# An antibody Fv against a YqcC-like domain

A tryptophan lies in a loop at an otherwise largely helical site on the YqcC-like domain-containing protein from Alteromonas. That site is the target of the antibody Fv examined here.

Target sequence: MNQANSSRHLAFINALEQLEAVMQQDGVWPDEVPNDQALKNAIGSKVPFAADCFSFEAWLAFVFIPKMRILLSQSHPIPAMQITPAAEVYLSPANQSTLSALKNIDDIASGDIG

Starting Fv: VH: EVQLVQSGAEVKKPGASVKVSCKASGYTFTDYWMHWVRQAPGQGLEWIGGIFPSNGSAKYRRKFQGRVTMTADTSTSTVYMELSSLRSEDTAVYYCTRLFQNPFGYHFDYWGQGTLVTVSS VL: DVQVTQSPSSLSASVGDRVTITCRSSQSLFEDDGKGYLSWYLHKPGKAPQLLIYGASNRASGVPDRFSGSGSGTDFTLTISSLQPEDFATYYCLQLFTAFYTFGQGTKVEIK

Every structure and every statement about binding here comes from computation, not experiment. Numbering runs sequentially along each chain. Antibody residues are marked heavy-chain or light-chain, and unmarked residues belong to the target. Each step makes replacements in the best design so far, called the reference.

## 1. Heavy-chain Lys59Asn

Heavy-chain Lys59, in CDR-H2, forms salt bridges with Glu17 and Glu20, rests against Ala21 and lies near the similarly charged Arg69. The asparagine variant is predicted to be a weaker binder than the reference and is set aside. It cannot be placed reliably, but losing the attraction to the glutamates probably outweighs any relief from Arg69.

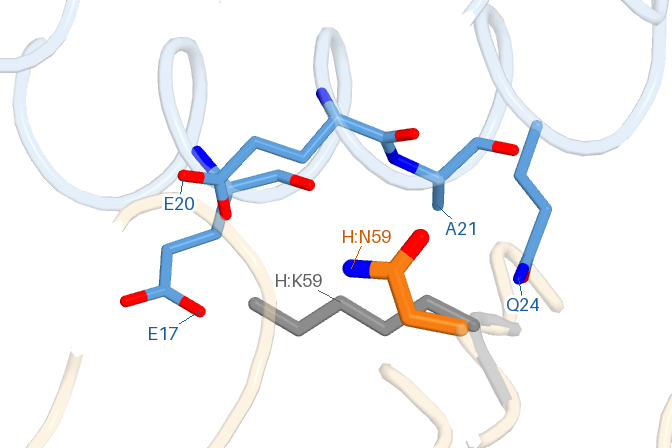
Heavy-chain Lys59Asn laid onto the earlier pose, with the old side chain gray, the new one orange, and target Glu17, Glu20, Ala21 and Gln24 blue. In every panel, a dashed line is a polar contact in that particular model; some don't hold up in repeat predictions, and the text doesn't count them.

## 2. Heavy-chain Lys59His

Histidine now replaces the same salt-bridging lysine. In the model, this renders the antibody less sticky toward the target, so lysine stays. The new contacts are uncertain. Histidine is shorter and mostly uncharged at neutral pH, which likely makes it a poor partner for Glu17 and Glu20.

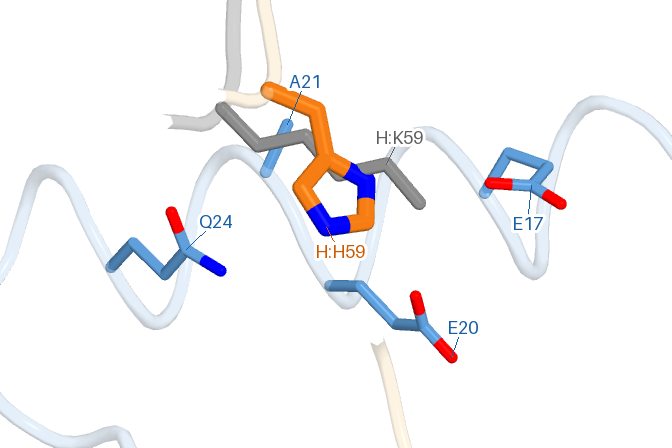
Heavy-chain Lys59His beside target Glu17, Glu20, Ala21 and Gln24.

## 3. Heavy-chain Asp31Lys and Pro103Leu, light-chain Asp32Leu

Heavy-chain Asp31 in CDR-H1 grazes Asn14, heavy-chain Pro103 in CDR-H3 touches Met1, and light-chain Asp32 in CDR-L1 lies against Ile70. When the three replacements are introduced, predicted binding is weakened, and the reference stands. No dependable pose emerges, and the shift toward positive charge cannot be separated from the loss of proline.

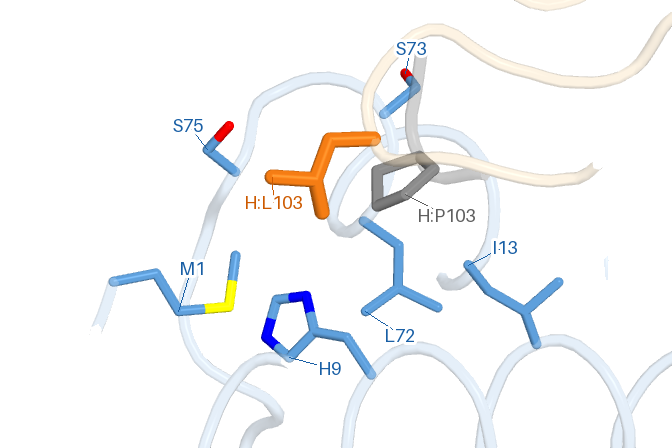
Heavy-chain Pro103Leu with target Met1, His9, Ile13 and Leu72.

## 4. Heavy-chain Trp33Asn

Heavy-chain Trp33, in CDR-H1, lies against Glu17 and Gln18. The asparagine variant is computed to bind more weakly than the reference and is dropped. Its placement is unresolved, but a small amide presumably cannot cover the helix as the broad indole ring does.

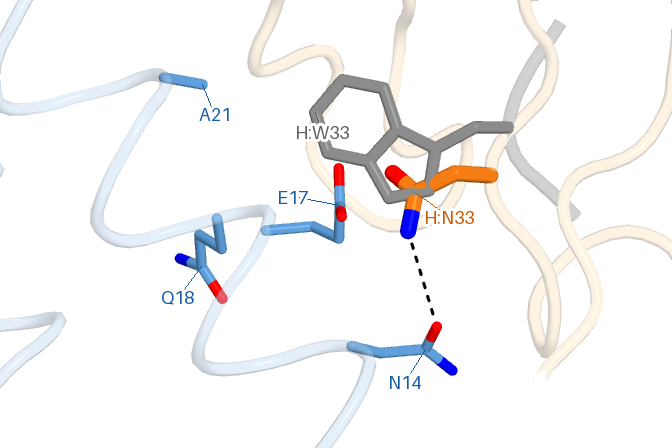
Heavy-chain Trp33Asn with target Asn14, Glu17, Gln18 and Ala21.

## 5. Heavy-chain Trp33Tyr and Pro103Ile, light-chain Leu96Asp

Heavy-chain Trp33 covers Glu17 and Gln18, heavy-chain Pro103 meets Met1, and light-chain Leu96 in CDR-L3 leans on Arg69. The replacements are expected to make the antibody less sticky, and none is kept. No reliable structure shows whether the aspartate pairs with Arg69. A smaller ring, a freer loop or a partly buried charge could each be responsible.

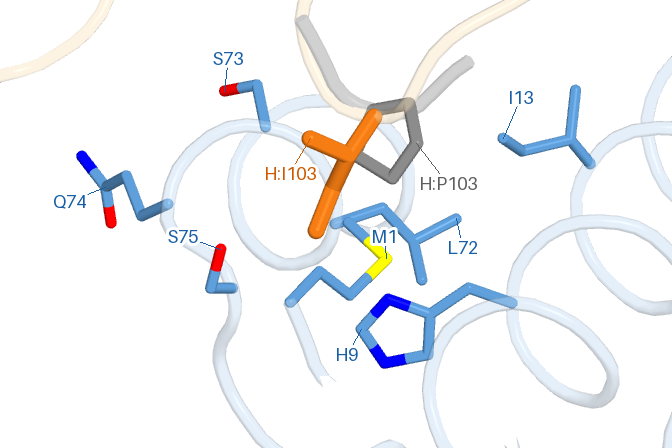
Heavy-chain Pro103Ile laid onto the earlier pose, near target Met1, His9, Ile13 and Leu72.

## 6. Heavy-chain Pro103Ala, light-chain Gly36Pro and Tyr37Phe

Heavy-chain Pro103 touches Met1. In CDR-L1, light-chain Gly36 has no lasting target contact, while light-chain Tyr37 rests on Arg69. With these replacements, predicted binding is improved, and the variant becomes the reference.

Light-chain Pro36 now meets Ser73, and light-chain Phe37 reaches Ile70 as well as Arg69. Heavy-chain Ala103 only skims Ser73 to Ser75. Elsewhere, heavy-chain Arg62 gains a salt bridge with Asp31, and heavy-chain Tyr106 loses its hydrogen bond to Arg69. Added nonpolar contact along this helix may explain the gain, though no replacement is tested alone in this step.

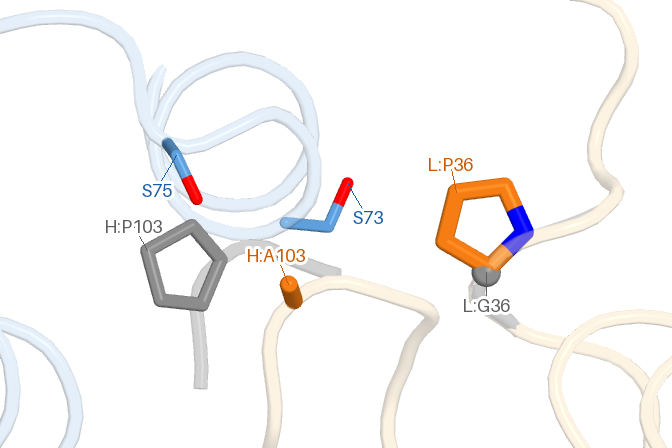
Heavy-chain Pro103Ala and light-chain Gly36Pro near target Ser73 and Ser75, with the old binder laid onto the new pose.

## 7. Heavy-chain Phe52Tyr and Ser57Arg, light-chain Gln27Thr

In CDR-H2, heavy-chain Phe52 covers Asn14 and Gln18, and heavy-chain Ser57 just reaches Gln18 and Ala21. Light-chain Gln27, in CDR-L1, hydrogen-bonds to Asp36 and the Pro34 backbone. The variant is predicted to be a far stronger binder, and all three replacements are carried forward.

Heavy-chain Tyr52 keeps the old ring's contacts, while heavy-chain Arg57 hydrogen-bonds to Gln18 and lies against Val22. Heavy-chain Trp33 gains a hydrogen bond to Asn14. Light-chain Thr27 gives up the glutamine's bonds and merely brushes Asp36. The arginine's longer reach is a plausible contributor, but the gain belongs to the set.

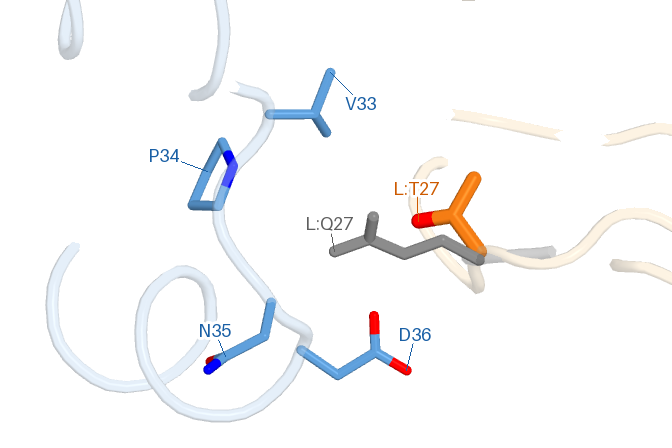
Light-chain Gln27Thr beside target Val33, Pro34, Asn35 and Asp36.

## 8. Light-chain Thr27Lys, Phe37Tyr and Ala99Met

Light-chain Thr27 brushes Asp36, and light-chain Phe37 rests on Arg69. Light-chain Ala99, in CDR-L3, sits against Glu20 and Trp29, with a backbone hydrogen bond to Glu20. The replacements render the modelled antibody far less sticky and are discarded. The bound arrangement is uncertain. Methionine may be too bulky beside Trp29, although either companion change could contribute.

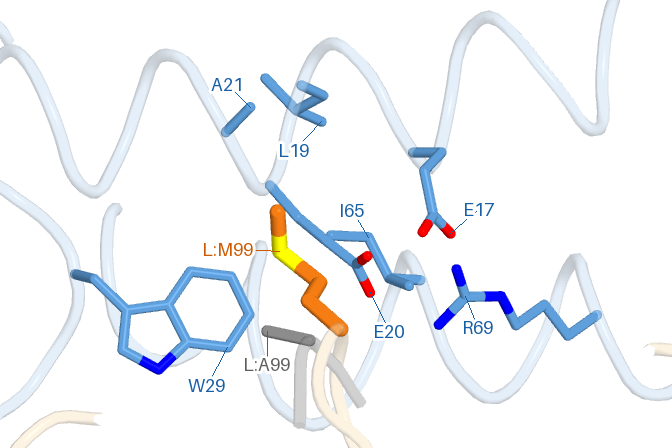
Light-chain Ala99Met laid onto the earlier pose, among target Glu17, Glu20, Trp29, Ile65 and Arg69.

## 9. Heavy-chain Ala103Pro

Heavy-chain Ala103, which now touches Leu72, returns to proline. Predicted binding is improved, and this variant becomes the reference.

The proline settles against Ile13, and nearby heavy-chain Gln101 gains hydrogen bonds to Asn14 and Glu17, although heavy-chain Trp33 and light-chain Ala99 lose their bonds to Asn14 and Glu20, respectively. The ring probably holds CDR-H3 in a useful shape. This also suggests that step 6 owes its gain to the light-chain replacements.

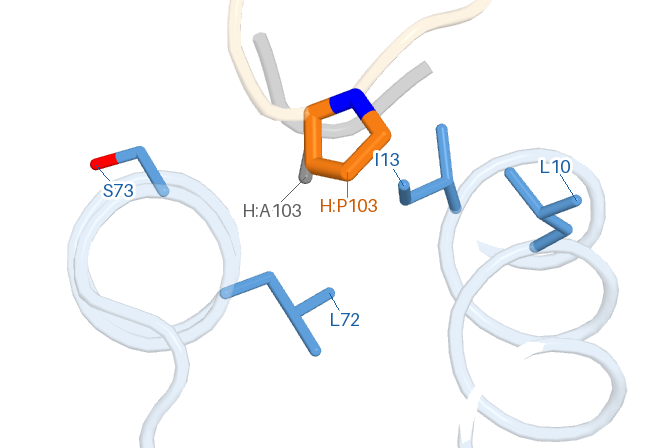
Heavy-chain Ala103Pro with target Leu10, Ile13, Leu72 and Ser73.

## 10. Heavy-chain Gln101Gly and Pro103Ser, light-chain Phe100Glu

Heavy-chain Gln101 and Pro103 both touch Ile13, and the glutamine bonds to Asn14 and Glu17. Light-chain Phe100, in CDR-L3, lies against Gln24 and Trp29. The variant is predicted to be a far weaker binder, so the reference holds. Without a trustworthy pose, the cause stays open: CDR-H3 likely loses both rigidity and hydrogen bonds, while Trp29 is offered a carboxylate in place of an aromatic ring.

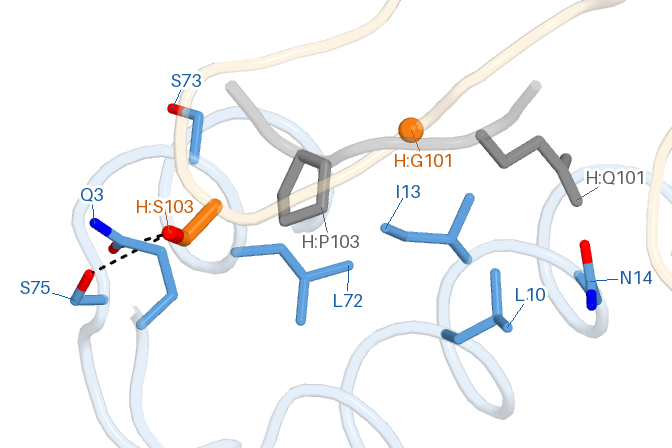
Heavy-chain Pro103Ser and Gln101Gly with target Leu10, Ile13, Asn14 and Leu72.

## 11. Light-chain Thr27Gln

Light-chain Thr27, in marginal contact with Asp36, returns to glutamine. By computation, the antibody is about as sticky as before, and the reference keeps threonine.

Glutamine restores the hydrogen bonds to Asp36 and the Pro34 backbone. However, light-chain Ser28 loses its own bond to Asp36, light-chain Pro36 leaves Ser73, and Asn14 exchanges heavy-chain partners. These changes appear to cancel, so a new hydrogen bond need not be a net gain.

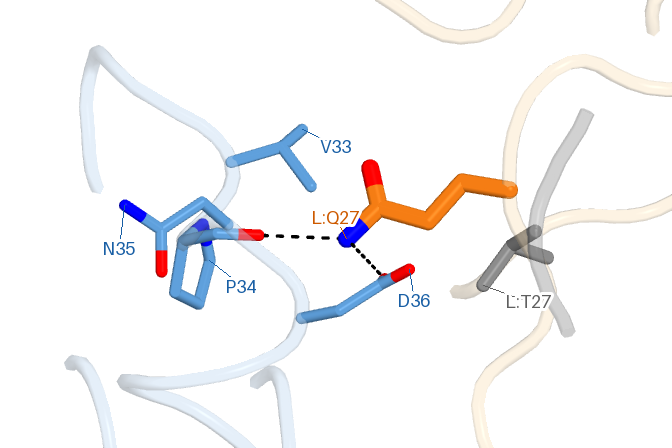
Light-chain Thr27Gln beside target Val33, Pro34, Asn35 and Asp36.

## 12. Heavy-chain Tyr52His, Arg57Tyr and Pro103Leu

Heavy-chain Tyr52 covers Asn14 and Gln18, heavy-chain Arg57 bonds to Gln18 and touches Val22, and heavy-chain Pro103 meets Ile13. When all three are replaced, predicted binding is greatly weakened, and the reference is retained.

Heavy-chain His52 hydrogen-bonds to Asn14 but loses the ring packing. Heavy-chain Tyr57 touches Gln18 and Val22 without the hydrogen bond, and heavy-chain Leu103 shifts to Met1 and His9. Each finds a partner, yet together they seem to loosen the hold on Ile13 and Gln18.

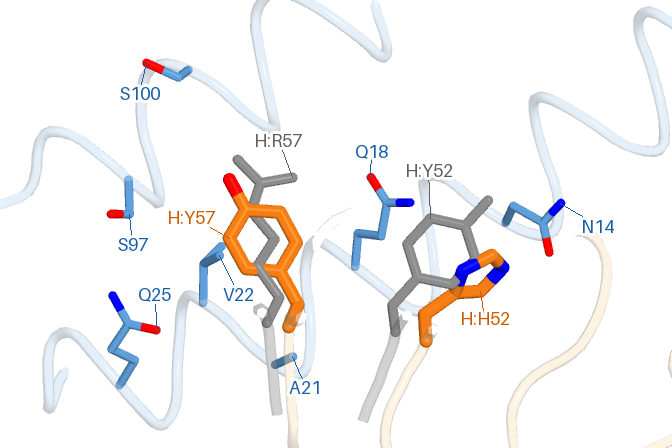
Heavy-chain Arg57Tyr and Tyr52His with target Asn14, Gln18, Ala21 and Val22.

## 13. Heavy-chain Lys59Gly

Heavy-chain Lys59 still pairs with Glu17 and Glu20 and lies along Glu17 and Ala21. The glycine variant is expected to be a far weaker binder and is not kept. Its contacts cannot be assigned, but glycine offers neither charge nor side-chain packing. As with asparagine and histidine, the glutamates presumably go without their countercharge.

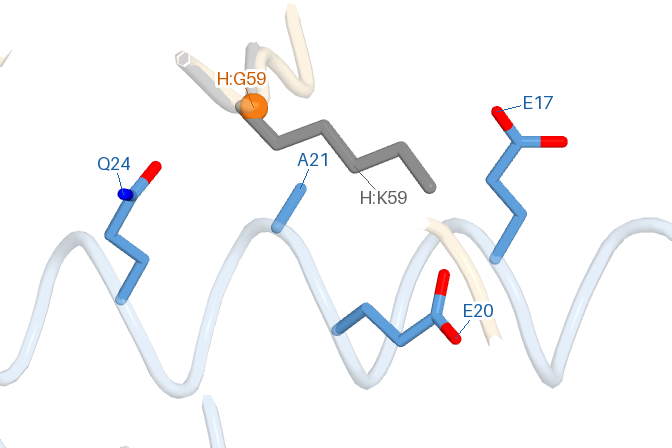
Heavy-chain Lys59Gly laid onto the earlier pose, beside target Glu17, Glu20, Ala21 and Gln24.

## 14. Heavy-chain Trp33Ala, Lys59Phe and Phe104Leu

Heavy-chain Trp33 covers Glu17 and Gln18, heavy-chain Lys59 bridges the glutamates, and heavy-chain Phe104 in CDR-H3 touches Ser73. The replacements make the antibody far less sticky in the prediction, and none is adopted. No clear binding mode results. The loss agrees with the single replacements at heavy-chain positions 33 and 59, leaving the leucine's effect unknown.

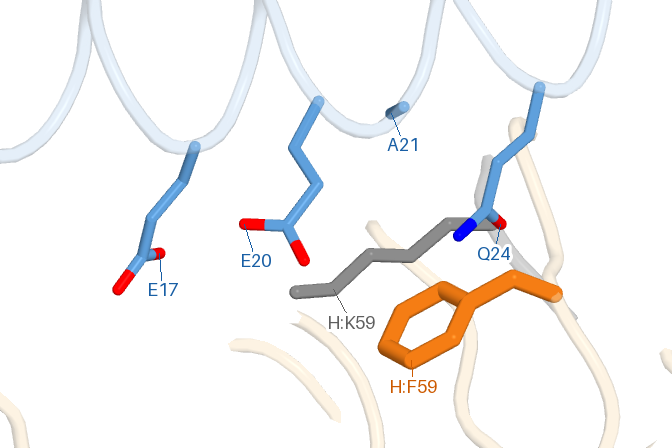
Heavy-chain Lys59Phe beside target Glu17, Glu20, Ala21 and Gln24.

## 15. Heavy-chain Tyr52Leu

Leucine replaces the ring that lies against Asn14 and Gln18. Computed binding is greatly weakened, so tyrosine remains. Although the variant's pose is uncertain, hydrophobicity alone appears insufficient. The flat, six-membered ring of tyrosine or phenylalanine probably covers these amides better than branched leucine or the smaller histidine.

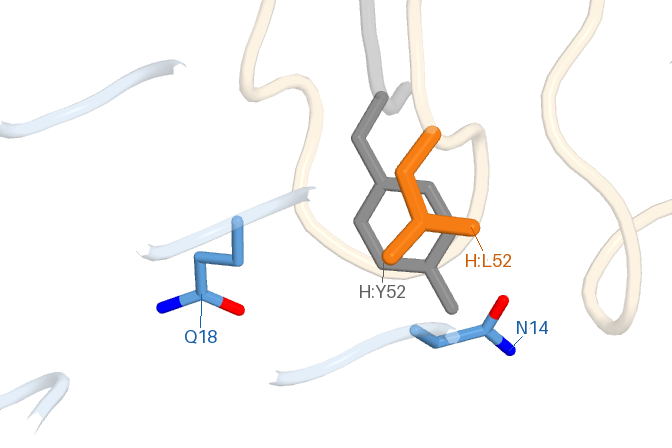
Heavy-chain Tyr52Leu with target Asn14 and Gln18.

## 16. Heavy-chain Asn55Asp and Gln101Arg, light-chain Phe37Tyr

Heavy-chain Asn55, in CDR-H2, hydrogen-bonds to Gln18. Heavy-chain Gln101 touches Ile13 and bonds to Asn14 and Glu17, and light-chain Phe37 rests on Arg69. The variant is predicted to bind far more weakly, leaving the reference unchanged. Its geometry is unresolved. Exchanging neutral amides for charged groups may disrupt the hydrogen bonding, though the added hydroxyl could also matter.

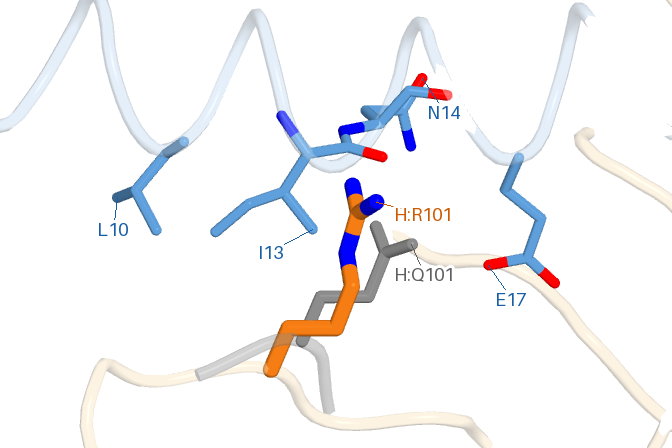
Heavy-chain Gln101Arg laid onto the earlier pose, near target Leu10, Ile13, Asn14 and Glu17.

## What the target wants from a binder

The best design overall is the reference from step 9, predicted to bind far better than the start through a confidently modelled interface. It carries heavy-chain Phe52Tyr and Ser57Arg with light-chain Gln27Thr, Gly36Pro and Tyr37Phe.

Final Fv: VH: EVQLVQSGAEVKKPGASVKVSCKASGYTFTDYWMHWVRQAPGQGLEWIGGIYPSNGRAKYRRKFQGRVTMTADTSTSTVYMELSSLRSEDTAVYYCTRLFQNPFGYHFDYWGQGTLVTVSS VL: DVQVTQSPSSLSASVGDRVTITCRSSTSLFEDDGKPFLSWYLHKPGKAPQLLIYGASNRASGVPDRFSGSGSGTDFTLTISSLQPEDFATYYCLQLFTAFYTFGQGTKVEIK

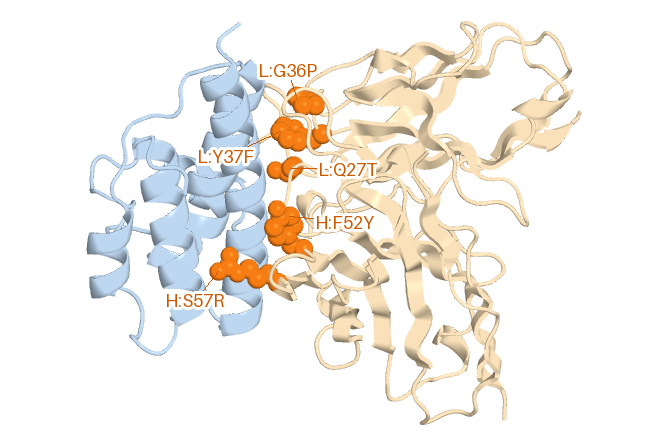
The whole final complex, with the target pale blue, the binder pale orange and side chains that differ from the start as orange spheres.

The predictions favor a heavy chain fitted closely to the helix from Ile13 to Gln24. Single replacements support heavy-chain Lys59 as a positive partner for Glu17 and Glu20, broad aromatic rings at heavy-chain positions 33 and 52, and a rigid heavy-chain Pro103 against Ile13. Grouped replacements suggest, less firmly, a long hydrogen-bond donor such as heavy-chain Arg57 and neutral amides at heavy-chain positions 55 and 101.

Also on grouped evidence, the predictions favor nonpolar light-chain Pro36 and Phe37 against Ser73 and Arg69, with small light-chain Ala99 and aromatic light-chain Phe100 beside Trp29. Light-chain position 27 accepts threonine or glutamine about equally. The changes they most clearly disfavor are removing the lysine's charge, giving up the heavy-chain aromatic rings and replacing the proline in CDR-H3.